Mutations in a minibinder against a Nocardia phosphopantetheine-binding protein

The target is a phosphopantetheine-binding protein from Nocardia, possibly one domain of it.

Target sequence: MSLRPPGRPPTLDEVRATLAAVLQREPEQIPENADLLDLGLDSLGMLRVINLWRRAGIRMALEDFTAEPTLAAWARHTRTSTDGPAHELETRTP

Starting binder sequence: PPPRPLTEWDRRNVDEFARLYLALGGDAARRRLYRRLLRGFRREFNRSSHSRFSPETRRVFAAV

The predicted pose of the binder on its target:
Amino acid sequence: MSLRPPGRPPTLDEVRATLAAVLQREPEQIPENADLLDLGLDSLGMLRVINLWRRAGIRMALEDFTAEPTLAAWARHTRTSTDGPAHELETRTP
Amino acid sequence: PPPRPLTEWDRRNVDEFARLYLALGGDAARRRLYRRLLRGFRREFNRSSHSRFSPETRRVFAAV
Repeated sequence: MSLRPPGRPPTLDEVRATLAAVLQREPEQIPENADLLDLGLDSLGMLRVINLWRRAGIRMALEDFTAEPTLAAWARHTRTSTDGPAHELETRTP
Repeated sequence: PPPRPLTEWDRRNVDEFARLYLALGGDAARRRLYRRLLRGFRREFNRSSHSRFSPETRRVFAAV
């Protein structure tokens, strides 16, 4: 993945590229609303995405990763944490 | 993904998934997702010291 300053949310294209790399697919081949597990995302793959985004300063609740495991939902959650300092997504995580 | 020891972050995430799984009600698809994820961690869990996981996580892995 490309290097970028910590603390900014990824763009939709960056989310798509991350999932494409983990799923070993072309980015354009990931339907926005398809279940990522049905596309081949396994348990360790999901942890890989979670940890990559943590290293990039993205703080999403684990409930949000699993409520709708889709490209569109994960992109939406990463964008809604754009209000400057991460609004401490941990307040939504028990 | 290659069989590797769980990192500290991985353990935290696995504990949280187990806790959320036990707190789930309702949606069968979400329950199935969490069970599938937890089963996918079983080999790595079995290779780890179990005392590093919460009691809830240990109970979940005994049952799944």

The site is helical, with hydrophobic target residues L37, L44, M46, L47, I50 and L62 alongside polar S43, N51, R54, E63 and T66. The 64-residue binder meets it with two helices. All structures and outcomes here are computational predictions, and none is an experimental measurement. Each mutant is made from and compared with the parent, the best design up to that point.

1. Relative to the parent, D10N is predicted to weaken the association greatly. In helix 1, binder D10 rests against target L47 and hydrogen-bonds to target N51. Asparagine removes the charge while keeping a similar shape, but the mutant has no reliably modelled placement, so contacts cannot explain the loss.

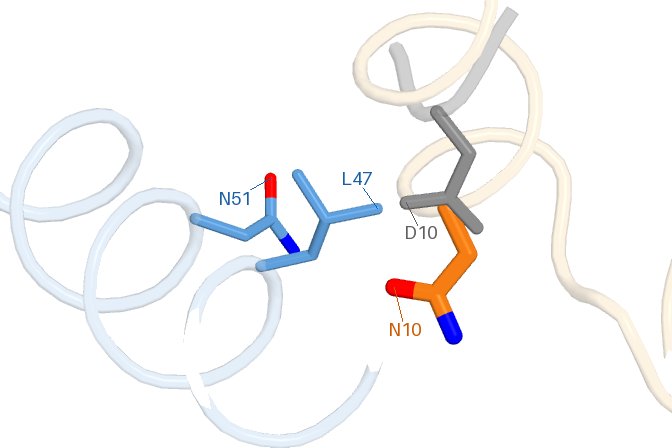
D10N beside target L47 and N51, with the old side chain gray, the new one orange and target residues blue. The close-ups each come from a single predicted structure, whose polar contacts are dashed; the text follows the consensus of the predictions, so the two can differ.

2. Under D10N with N46P, predicted affinity rises sharply. Binder N10 keeps the aspartate's contacts, and loop position 46 has no steady target contact before or after. Elsewhere, binder R4 gains target L44, and binder F45 gains target L44 and L47. Proline is the only difference from the first mutant and may help by restricting the loop beside F45, though it is untested alone. This double mutant becomes the parent.

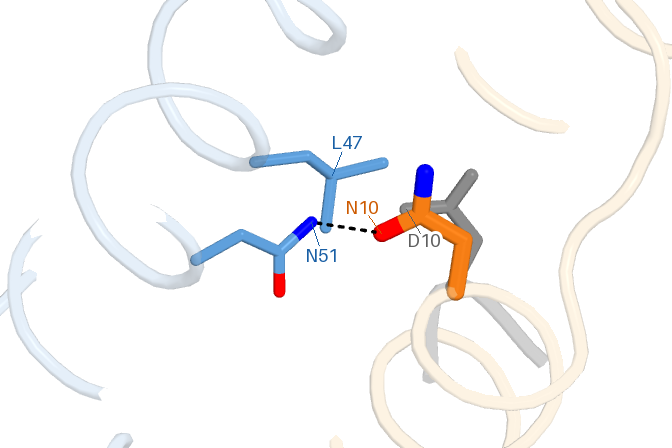
The D10N mutation of the double mutant, with target L47 and N51.

3. With N13Q in place, the binder is expected to bind less well. In helix 1, binder N13 touches target L47 and hydrogen-bonds to target N51, whereas glutamine keeps only the packing. Its extra methylene probably carries the amide out of bonding position.

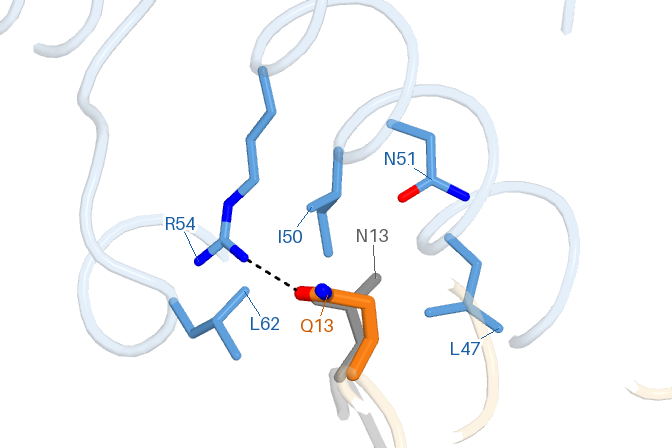
N13Q among target L47, I50, N51, R54 and L62.

4. Compared with the parent, L33T with F45D greatly weakens the modelled association. In helix 2, binder T33 still meets target L37 and T66. In the loop, D45 loses the phenylalanine's contacts with target L44 and L47, and binder R4 and N13 also lose packing. A carboxylate is a poor partner for leucines, but neither mutation is isolated.

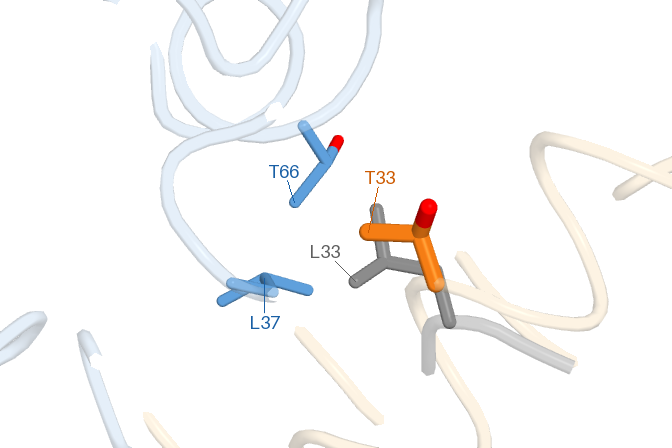
L33T with target L37 and T66.

5. Under R4L, computed affinity goes down. Binder R4, in the N-terminal loop, touches only target L44, while leucine also reaches target L47 and R48. Binder W9 gains a hydrogen bond to target N51, but binder N10 and N13 both lose target L47. The added loop contacts may come at the expense of how helix 1 sits.

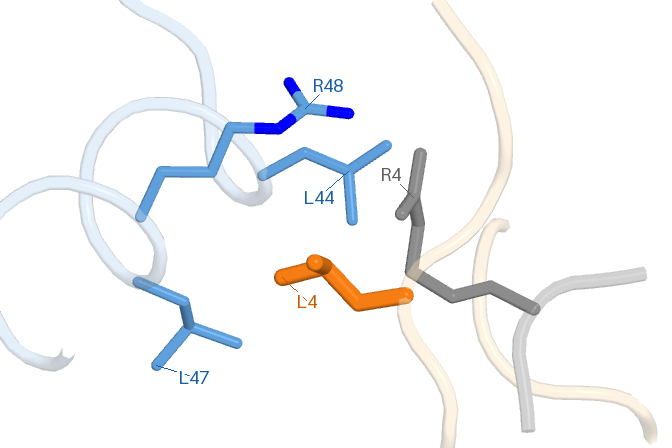
R4L with target L44, L47 and R48, the old binder overlaid on the new pose.

6. With R36W, the binder is predicted to bind far worse. In helix 2, binder R36 lies against target L37 and hydrogen-bonds to its backbone. Tryptophan touches target L37 and D42 without that bond. The backbone bond from binder L37 to target S43 also goes, as does binder R30's contact with target A67, suggesting that the bulky ring shifts the helix.

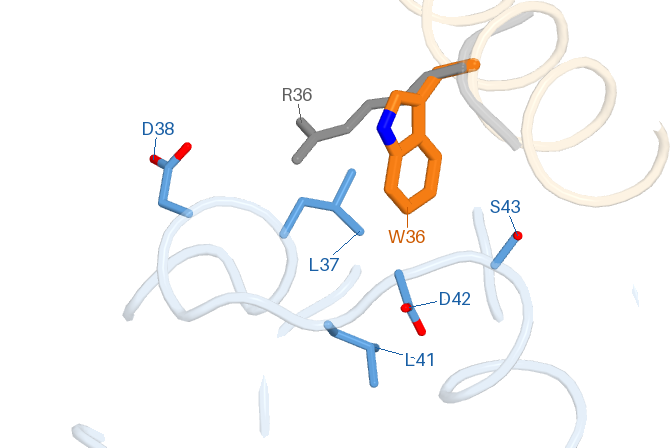
R36W near target L37, D38, L41, D42 and S43.

7. Relative to the parent, F41L greatly weakens the predicted association. Either side chain at this helix 2 position meets target S43 and L47. Binder F17 gains target M46, but binder N10, R36 and F45 lose packing against target L47, L37 and L44, respectively. The larger ring may set a spacing that those contacts need.

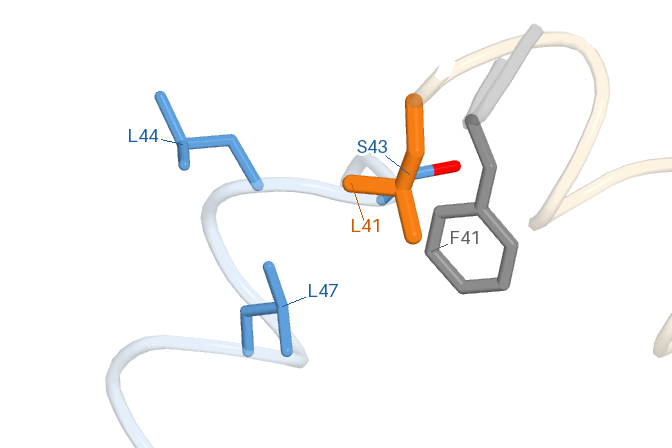
F41L against target S43, L44 and L47.

8. Under E16F, predicted affinity falls steeply. Binder E16, in helix 1, lies against target L62. A ring might seem a natural partner for leucine, but this mutant cannot be placed on the target with confidence, and the cause remains open.

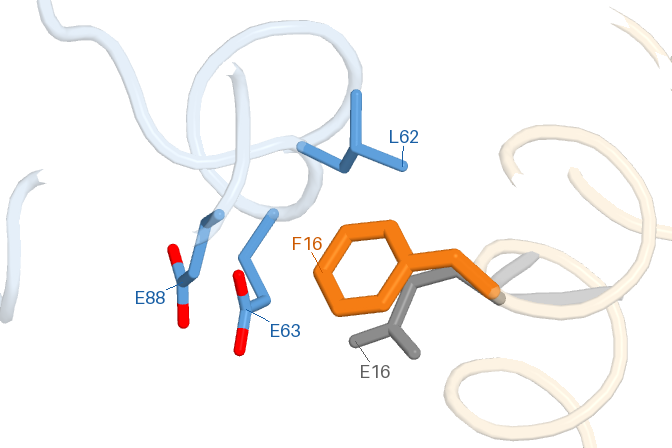
E16F overlaid on the parent's pose, with target L62, E63 and E88.

9. With N10Q, the binder is expected to bind more weakly. Binder Q10 still touches target L47, as binder W9 now does, but positions 10 and 13 both lose their hydrogen bonds to target N51. Lengthening one amide apparently disturbs the pair.

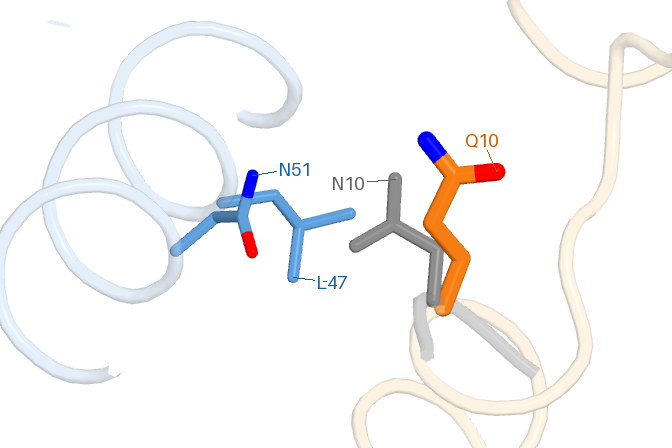
N10Q with target L47 and N51.

10. Against the parent, F17H is predicted to weaken the association greatly. Binder F17, in helix 1, spans target I50 and L62, while histidine retains only L62. The smaller, more polar ring probably covers this hydrophobic patch poorly.

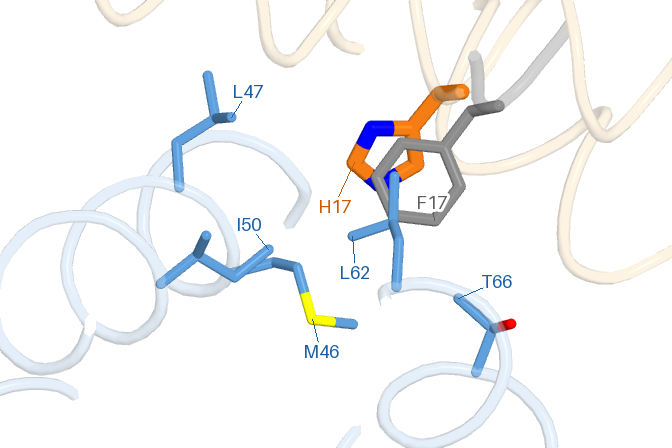
F17H among target M46, L47, I50, L62 and T66.

11. Under R36Y with L37Y, modelled affinity drops. Binder Y36 touches target L37 and D42 but lacks arginine's bond to the target backbone. Its helix 2 neighbor Y37 keeps the leucine's contacts with target S43 and M46 and adds target L37 and D42, while binder F45 loses target L44. The extra packing may not repay the lost bond, though the two mutations cannot be separated.

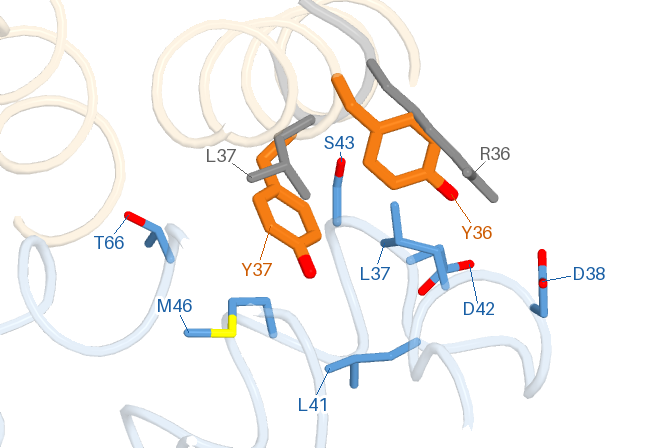
R36Y and L37Y with target residues including L37, D42, S43 and M46.

12. With N10M and F41L in place, predicted binding is far worse. Binder M10 gives up target L47 and N51 and only grazes target L44, while binder L41 keeps target S43 and L47. Binder W9 gains target L47, but binder N13, F17 and R30 lose target N51, I50 and A67, respectively. F41L is already very costly alone, so methionine's share is unclear.

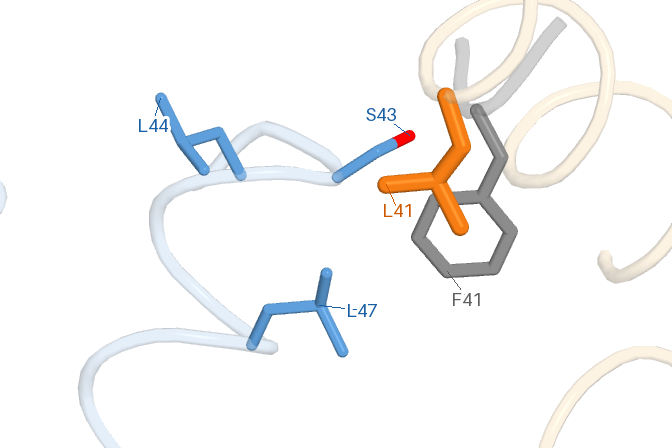
The F41L mutation of the double mutant, with target S43, L44 and L47.

13. Relative to the parent, L20A weakens the computed association. Binder L20, in helix 1, covers target L62 and E63, whereas alanine scarcely reaches L62. A new salt bridge from binder E16 to target R54 and a contact from binder R30 to target T66 apparently do not make up for the missing bulk.

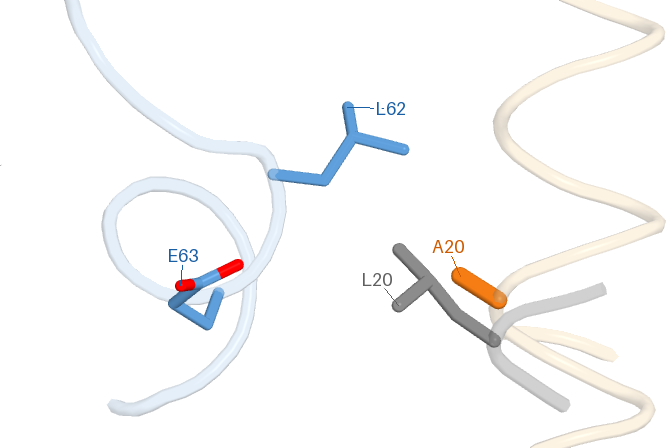
L20A beside target L62 and E63.

14. Under R4V, predicted affinity goes up. Valine touches target L44 just as arginine does, so the contacts do not explain the gain. A compact hydrophobic side chain may suit this spot without unsettling helix 1, as the longer leucine seems to. This mutant becomes the parent, carrying R4V, D10N and N46P.

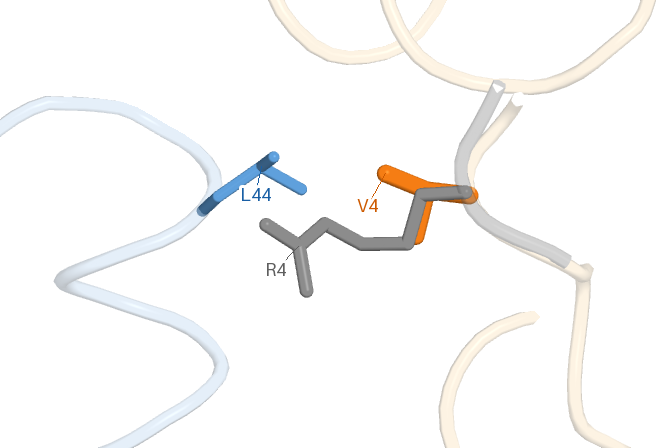
R4V beside target L44.

15. With N10D restoring the starting residue, the binder is expected to bind less well. Aspartate keeps the bond to target N51 and forms a salt bridge with target R48, but leaves target L47. Binder W9, N13 and V14 gain contacts, while N13 and L20 lose packing and R36 loses its bond to the target backbone. The charge may draw the binder into a poorer position. Given the first mutant, the preference for asparagine seems to depend on the background, probably P46.

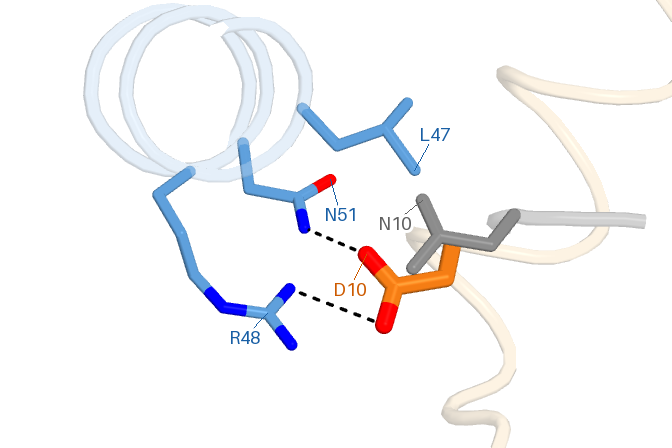
N10D with target L47, R48 and N51.

16. Compared with the parent, R30Y with F41N greatly weakens the predicted association. In the parent's helix 2, R30 touches target A67 and F41 meets target S43 and L47. The mutant yields no dependable pose. Losing the ring at 41 is a plausible cause, given F41L, but R30Y may contribute.

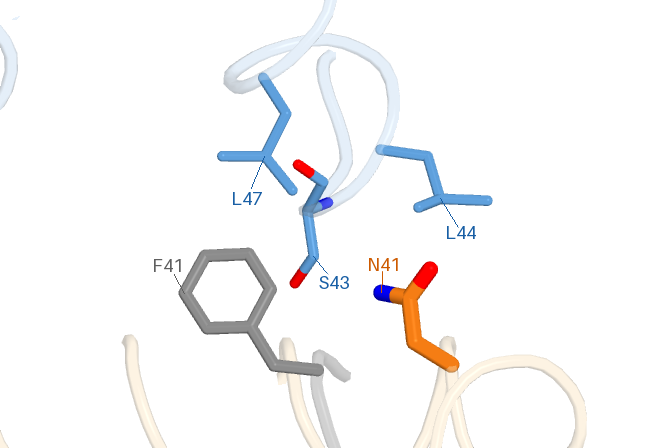
F41N overlaid on the parent's pose, with target S43, L44 and L47.

17. Under R36N, computed affinity declines. Asparagine loses both the packing and the backbone bond at target L37 and merely brushes target S43. It can donate hydrogen bonds but probably lacks arginine's reach.

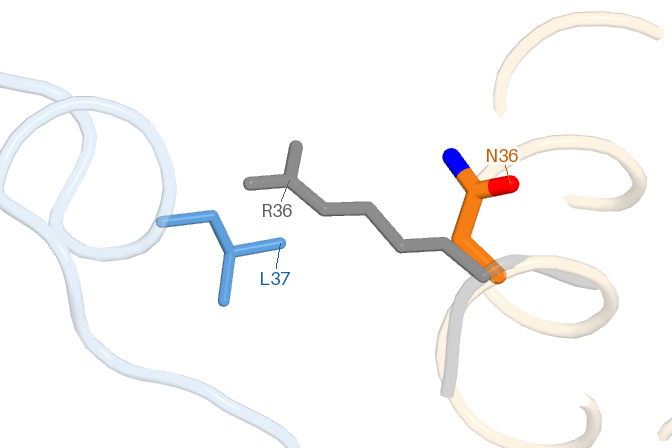
R36N beside target L37.

18. With N13M, the binder is predicted to bind worse. Methionine keeps target L47 and adds target R54, and binder W9 now touches target N51, but the hydrogen bond from position 13 to that asparagine is gone. As with N13Q, the missing bond is the likely cost.

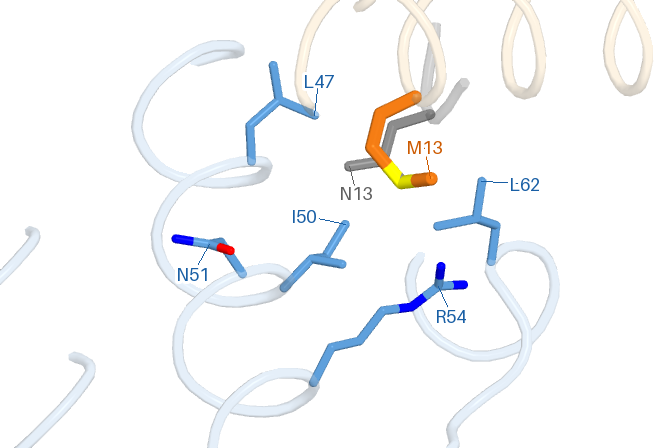
N13M among target L47, I50, N51, R54 and L62.

The best design overall is mutant 14, with R4V, D10N and N46P. Its interface is modelled with confidence, and it is predicted to bind far better than the starting binder.

Final sequence: PPPVPLTEWNRRNVDEFARLYLALGGDAARRRLYRRLLRGFRREFPRSSHSRFSPETRRVFAAV

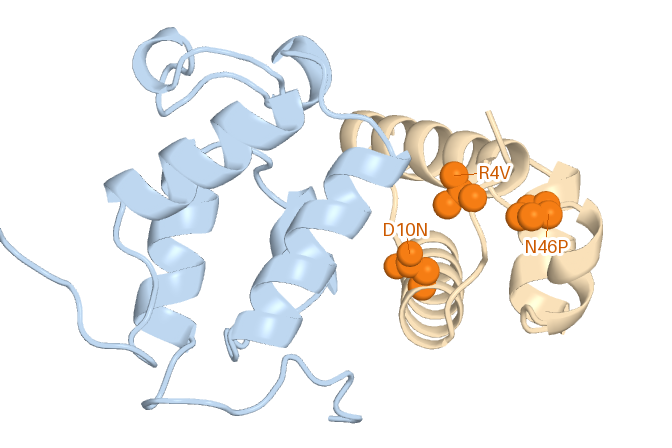
The final complex, with the target pale blue, the binder pale orange and the side chains changed by R4V, D10N and N46P as orange spheres.

The predictions favor hydrophobic cover held in place by well-positioned hydrogen bonds. Binder positions 17 and 20 want large nonpolar side chains, with phenylalanine over target I50 and L62 and leucine over target L62 and E63. Target L44 and L47 are best covered by binder F41, a compact valine at 4 and probably F45, with proline following at 46. In that background, short neutral amides at binder 10 and 13 suit target N51, and arginine at 36 reaches the backbone of target L37.

The predictions disfavor longer side chains at binder 10 and 13, smaller ones at 17, 20 and 41, leucine at 4, phenylalanine at 16, and aromatic or short replacements at 36. Added packing or a new salt bridge is generally a poor trade here when it costs an existing hydrogen bond or hydrophobic contact.